# Changing a nanobody's interface with a KTSC domain protein

The target was a KTSC domain-containing protein, and its site was a mostly helical surface mixing charged, polar and aromatic side chains.

Target sequence: MKRYRNLDGNSGVTAYECGDGFIRIRFINGDTYEYTDEATGPEHVANLRQLARAGRGLATYVSRFVHDDYARKF

Starting nanobody: DVQLVESGGGLVQPGGSLRLSCAASGFTIRDYNAGWFRQAPGKEREFIGAIDRKGSNPFYAVSEWGRFTISRDNSKNTLYLQMNSLRPEDTAVYYCAALRPRRRGGNPPTDYWGQGTLVTVSS

Modelled complex:
């Protein structure tokens, strides 16, 4: 996984992994969530990948627009 | 009958402003989160920002959020993107979308997209 840059300094996201049609996001509590085109929606997954690479807004986007539509939790 | 139609694009000088509109018909935009996107020639489509169903919590993906403002008027079934201090780098086709709402059992709902409106920033 890649380290989330956390440019705003207040995110609970620590790491992420992008792939074709998915993103996995690790939170500070140790939980990892996987979001996929099928379960979450391809536009949301694309937006999540953009925000993860940008290093800000990722947790807020999940909370406001994705909610609990992950494919799996680790 | 489901349609999103962007308008308000055109040619503008650097430093100028444009207000884009996105009118929904055949469905109620209130039931969707809404987003604005752009695609410059030869580049991947870029997410600009989104606004929740109530219209009270705009979200901006890019560092230029101080120049761009997203809003919605659910009584007019319409979304807006106000763009200020425009630069040549803002030249792109701008799209609005009704983003997939929270998944409910059964088949997930589909995103809806507009055709796009061209914004050209040039002197």

Numbering runs sequentially along each chain and follows no antibody scheme. All structures and outcomes here were computed, not measured.

## D52Y and P101S

The first variant, D52Y with P101S, lowered predicted affinity relative to the start. In the binder, CDR2 Asp52 had rested against target Phe65, while CDR3 Pro101 only grazed target Asp69. The variant could not be placed reliably, so its contacts offered no explanation.

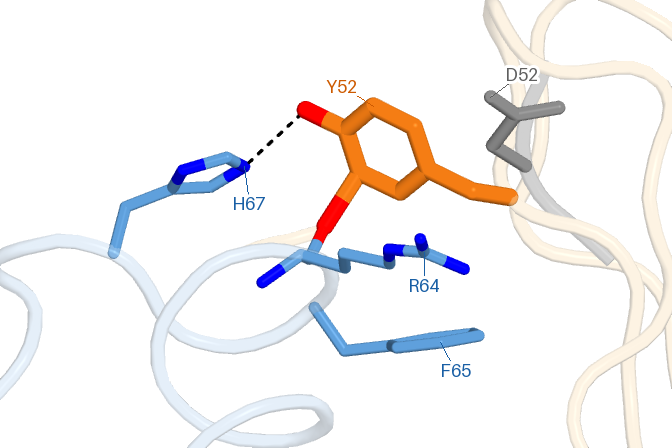
D52Y near target Arg64, Phe65 and His67, with the old side chain gray, the new one orange and target residues blue. Here and below, any dashes link polar atoms that lie close in one sampled model; the description keeps to bonds found in a majority of the models.

## N33R

With N33R, the nanobody was predicted to bind far less tightly than the start. Its CDR1 Asn33 had lain against target Phe65. No dependable pose emerged with arginine, whose long, positive side chain may have been hard to accommodate there.

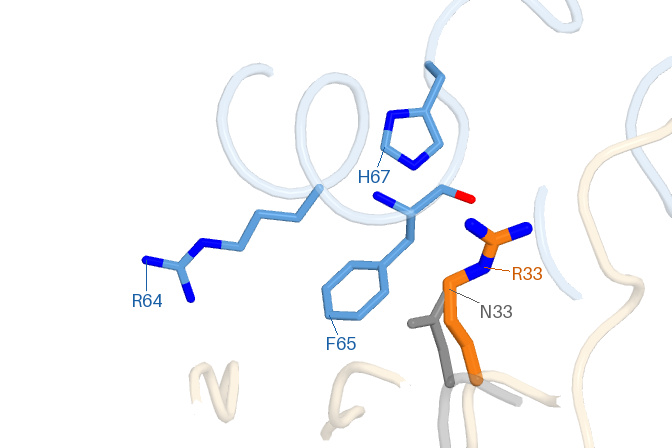
N33R beside target Arg64, Phe65 and His67.

## L99I and R100L

Binding was modelled for L99I with R100L, and the pair hurt it. Both CDR3 residues had engaged target His44, Leu99 through packing and Arg100 through a backbone hydrogen bond. Altered branching or lost charge might have unsettled the loop, but the new pose was too uncertain to tell. The start remained the current lead.

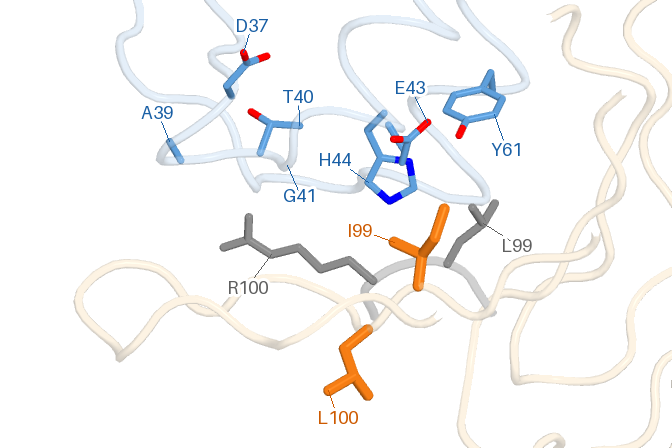
L99I and R100L near target Thr40, Glu43, His44 and Tyr61.

## N33D and I51Y

With N33D and I51Y, predicted binding improved greatly, and this variant became the current lead. Locally, little changed: binder Asp33 lay against target Phe65 as asparagine had, and binder Tyr51, like isoleucine, only brushed that ring. Elsewhere, binder Asp52 gained contact with target Arg64, and binder Arg102 with target Thr40 and Gly41. The loops may have settled more snugly, though neither change could be credited alone.

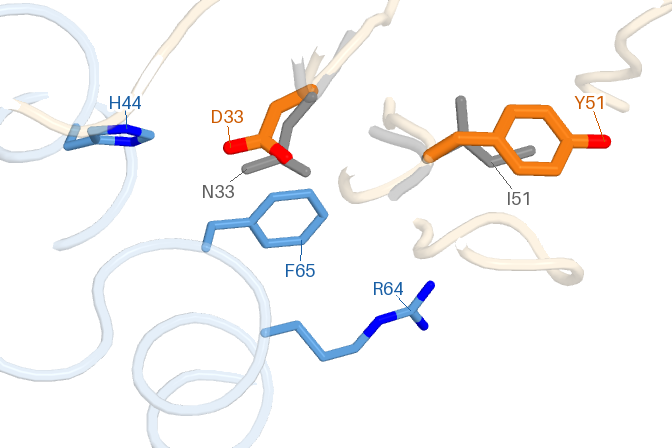
N33D and I51Y with target His44, Arg64 and Phe65.

## P101I and R103N

Carrying P101I and R103N, the modelled complex appeared far less stable than the current lead. Binder Pro101 had skimmed target His44, Phe65, His67 and Asp69, and binder Arg103 had scarcely reached that aspartate. Such light contacts hardly explained why no reliable pose was found; perhaps proline's rigidity had helped shape CDR3.

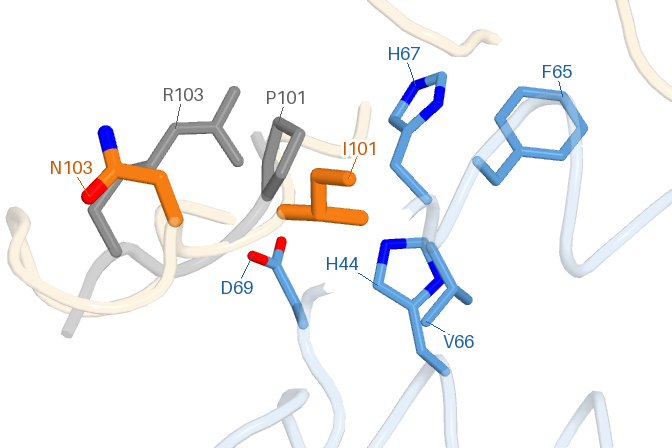
P101I and R103N near target His44, Phe65, His67 and Asp69.

## D52S and L99Y

The D52S and L99Y changes seemed to hurt predicted binding badly. Binder Ser52 still touched target Arg64 and Phe65 but lacked aspartate's salt bridge to the arginine. Binder Tyr99 kept leucine's contacts with target Glu43 and His44 and added a hydrogen bond to target Asn47. Binder Trp113 gained a hydrogen bond to target Glu43, but binder Asp111 also came against that glutamate, suggesting a cost from two neighbouring negative charges.

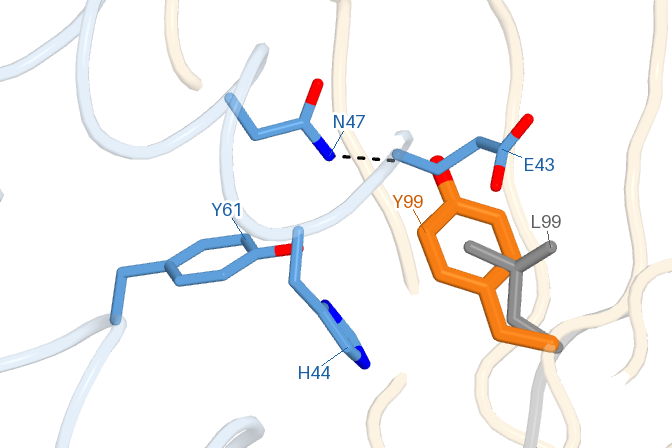
L99Y among target Glu43, His44, Asn47 and Tyr61.

## L99Y and D111S

Pairing L99Y with D111S raised predicted affinity over the current lead, and both changes were kept. Binder Tyr99 again added a hydrogen bond to target Asn47 while preserving leucine's packing. Binder Asp111 had made no steady contact in the lead, whereas Ser111 hydrogen-bonded to target Glu43; a neutral hydroxyl plausibly suited that acid better. Binder Pro101 also settled against target Thr40, His44 and Asp69, although binder Arg45 lost its salt bridge to target Glu43 and binder Arg102 lost some packing.

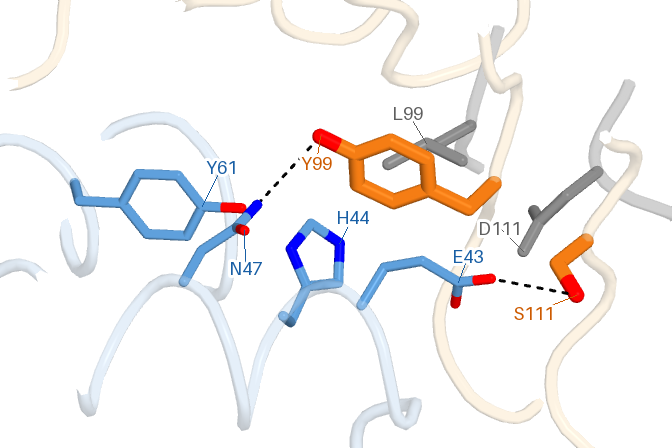
L99Y and D111S with target Glu43, His44, Asn47 and Tyr61.

## R102Q and S111E

With R102Q and S111E, the nanobody was predicted to bind much less tightly. Binder Arg102 had shared a backbone hydrogen bond with target Ala39, and binder Ser111 had bonded to target Glu43. Restoring an acid near that glutamate may have caused repulsion, but no trustworthy pose was available to check.

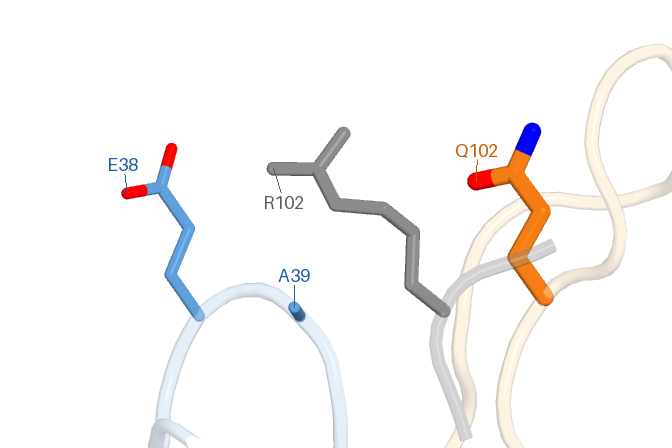
R102Q near target Glu38 and Ala39, with the variant laid onto the earlier design's pose.

## D52S

Binding was modelled for D52S alone, which helped it and produced the next current lead. Binder Ser52 stayed against target Phe65 and exchanged aspartate's salt bridge with target Arg64 for a hydrogen bond to that residue's backbone, which a small hydroxyl could plausibly approach closely.

This variant differed from the much poorer D52S and L99Y variant only by D111S. That comparison isolated the value of binder Ser111 in this background, probably through relief of repulsion at target Glu43.

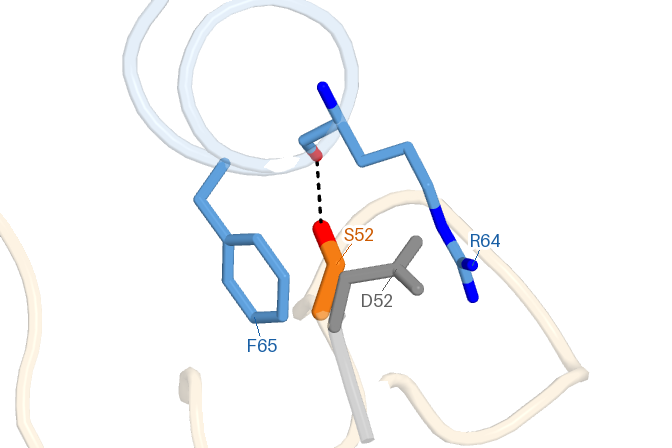
D52S beside target Arg64 and Phe65.

## F59S and P109N

With F59S and P109N, predicted binding weakened sharply. The binder's CDR2 Phe59 had covered target Leu51, Gly57, Thr60, Tyr61 and Phe65, whereas serine engaged only target Arg64. Binder Pro109 had rested on target Glu38 and Gly41, while asparagine hydrogen-bonded to target His44. The nanobody shifted, and its new polar contacts apparently could not replace the lost packing.

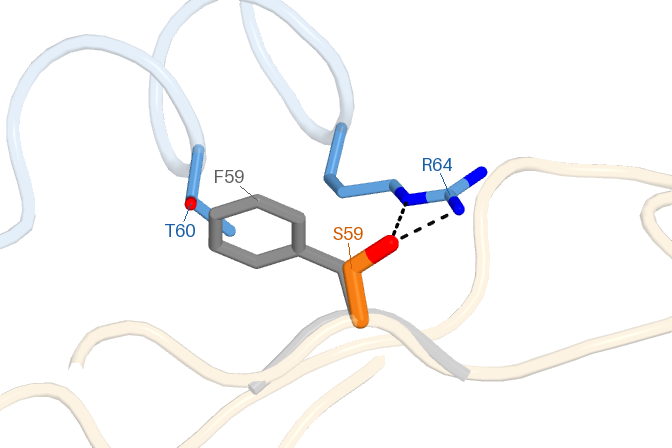
F59S near target Thr60 and Arg64, with the old binder laid onto the new pose.

## S52N and P109R

Carrying S52N and P109R, the modelled complex appeared much less stable than the current lead. Binder Asn52 kept the bond to the backbone of target Arg64 but left target Phe65. Binder Arg109 traded proline's packing for a salt bridge to target Asp69. The pose moved, and binder Arg53 lost both its own bridge to that aspartate and its bond to the backbone of target Phe65. The two arginines may have competed for one partner.

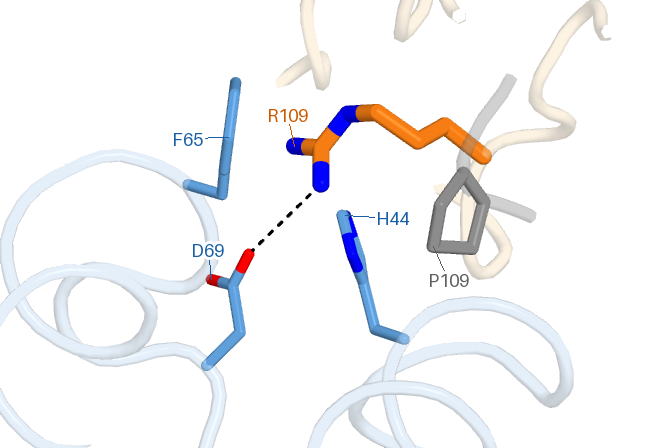
P109R near target His44, Phe65 and Asp69, with the old binder laid onto the new pose.

## F59H and Y99K

The F59H and Y99K changes seemed to damage predicted binding severely. They put a smaller, more polar ring where binder Phe59 had covered a largely hydrophobic patch, and a flexible cation where binder Tyr99 had met target Glu43, His44 and Asn47. Poorer packing was a plausible cause, although the variant had no well-defined pose.

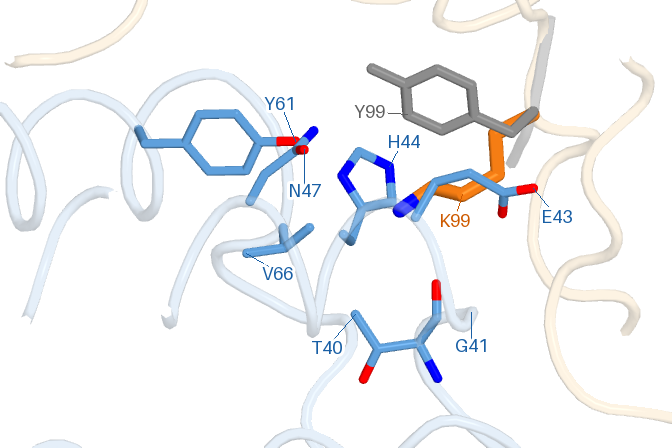
Y99K near target Glu43, His44, Asn47 and Tyr61, with the variant laid onto the earlier design's pose.

## D33Y

Relative to the current lead, D33Y lowered predicted affinity greatly. By this stage, binder Asp33 hydrogen-bonded to target His44 as well as touching target Phe65. Tyrosine kept the latter contact but reached toward target Arg64 and His67, bonding to the histidine. Binder Ser52 and Arg53 lost their bonds to the target backbone, and Arg53 its salt bridge, suggesting that the bulky ring displaced CDR2.

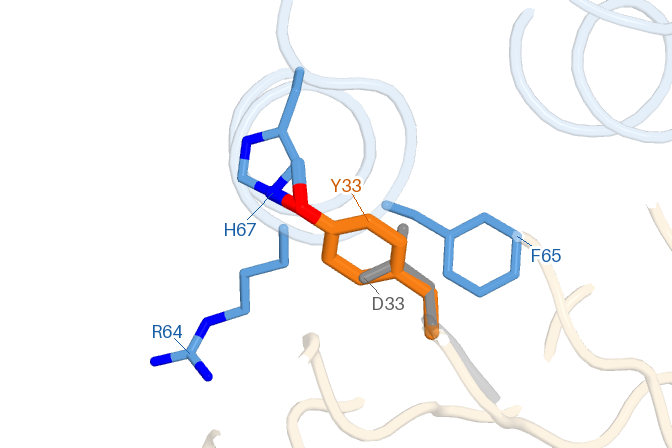
D33Y near target Arg64, Phe65 and His67, with the old binder laid onto the new pose.

## F59N and R102I

With F59N and R102I, the nanobody was expected to bind far less tightly. Binder Asn59 gave up phenylalanine's broad packing and merely grazed target Arg64, while binder Ile102 lacked arginine's backbone hydrogen bond to target Ala39. Either loss could have mattered, and new contact between binder Tyr60 and target Leu51 apparently did not compensate.

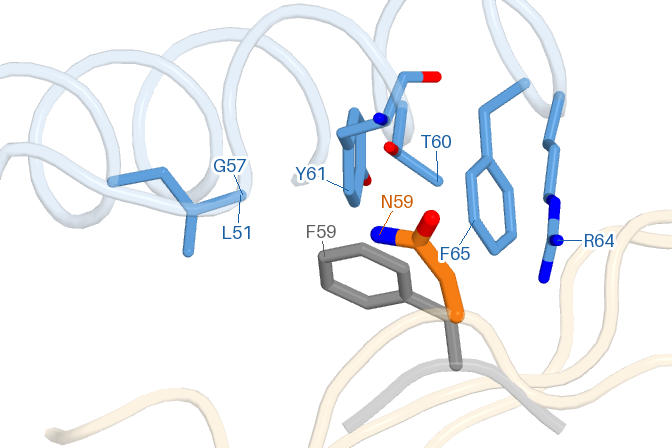
F59N with target Leu51, Gly57, Thr60, Tyr61, Arg64 and Phe65.

## D33N and P109Y

Binding was computed for D33N with P109Y, and the pair hurt it. Binder Asn33 stayed on target Phe65 but lost target His44. Binder Tyr109 spread further than proline had, along target Thr40 through His44, and hydrogen-bonded to target Glu43. However, binder Ser52 and Arg53 again lost their bonds to the target backbone, so the broader CDR3 contact may have come at CDR2's expense.

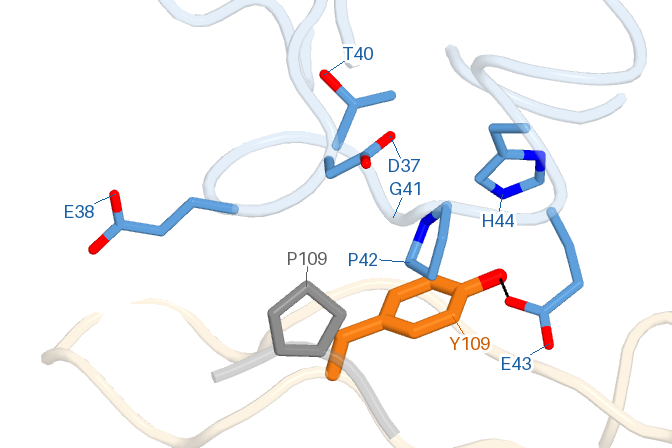
P109Y alongside target Glu38 and Thr40 through His44.

## D33I

With D33I, predicted binding fell steeply. Binder Ile33 still touched target Phe65, but its hydrocarbon side chain could not replace aspartate's hydrogen bond to target His44. The pose shifted and the polar contacts of binder Ser52 and Arg53 were lost, suggesting that aspartate had helped hold the loops in register.

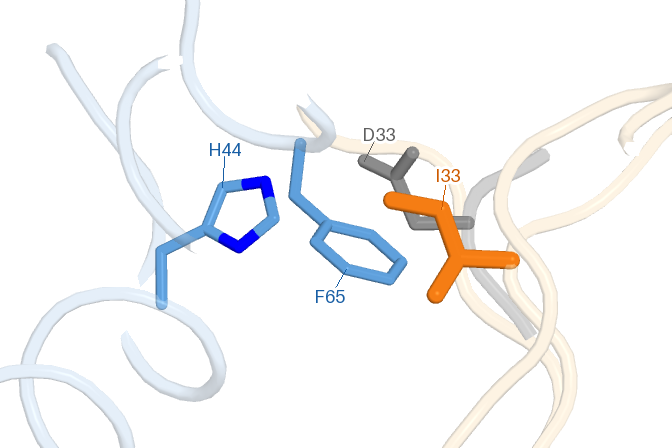
D33I beside target His44 and Phe65.

## Y99R

Carrying Y99R, the modelled complex appeared far less stable than the current lead. Binder Arg99 formed a salt bridge with target Glu43 and stayed against target His44, but lost tyrosine's bond to target Asn47. Binder Asp33 also lost its hold on target His44. Complementary charge was apparently a poor substitute for tyrosine's ring and hydroxyl.

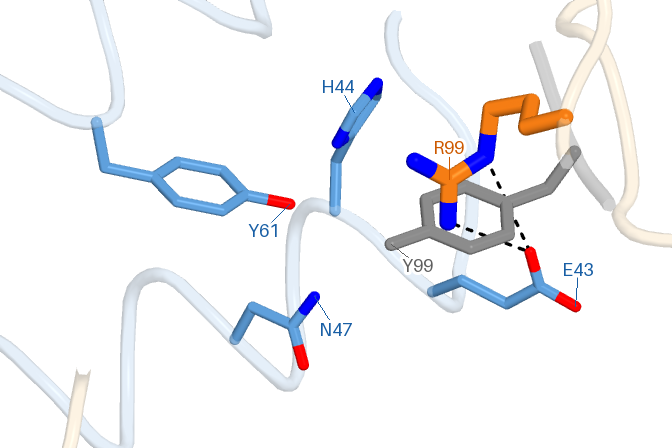
Y99R among target Glu43, His44, Asn47 and Tyr61.

## N33D, I51Y, D52S, L99Y and D111S together

The best design overall was the lead obtained by adding D52S, and it carried these five changes. Its predicted binding was far better than the start's, and its interface was modelled with confidence.

Final sequence: DVQLVESGGGLVQPGGSLRLSCAASGFTIRDYDAGWFRQAPGKEREFIGAYSRKGSNPFYAVSEWGRFTISRDNSKNTLYLQMNSLRPEDTAVYYCAAYRPRRRGGNPPTSYWGQGTLVTVSS

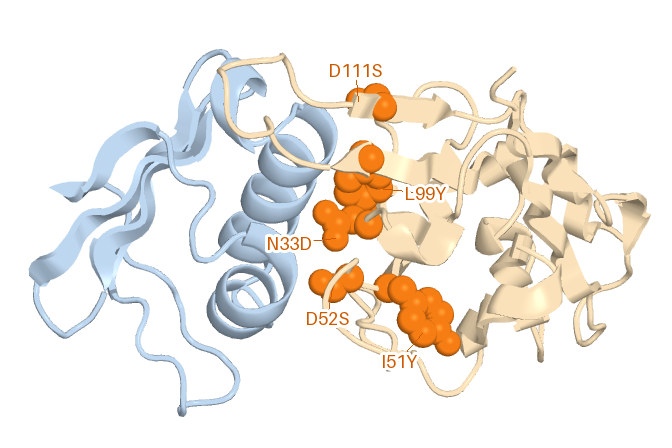
The whole final complex, with the target pale blue, the binder pale orange and side chains that differ from the start as orange spheres.

The predictions favored aromatic side chains at two places: binder Phe59 over the patch around target Leu51, Tyr61 and Phe65, and binder Tyr99 against target Glu43 and His44, bonding to target Asn47. Every polar replacement of binder Phe59 fared badly, though each came with a second change.

Around these, they favored small polar residues: binder Asp33 for target His44, binder Ser111 for target Glu43 and, with that serine present, binder Ser52 for the backbone of target Arg64. Binder Arg53 bridged to target Asp69, binder Arg102 paired its backbone with target Ala39, and the binder's Pro101, Pro109 and framework Phe37, Phe47 and Trp113 added packing.

They disfavored an acid at binder position 111, bulky or hydrophobic residues at 33, positive charge at 99, and the variants that replaced either of those prolines. A new salt bridge or a broader contact generally did not pay when it cost the hydrogen bonds made by CDR1 and CDR2.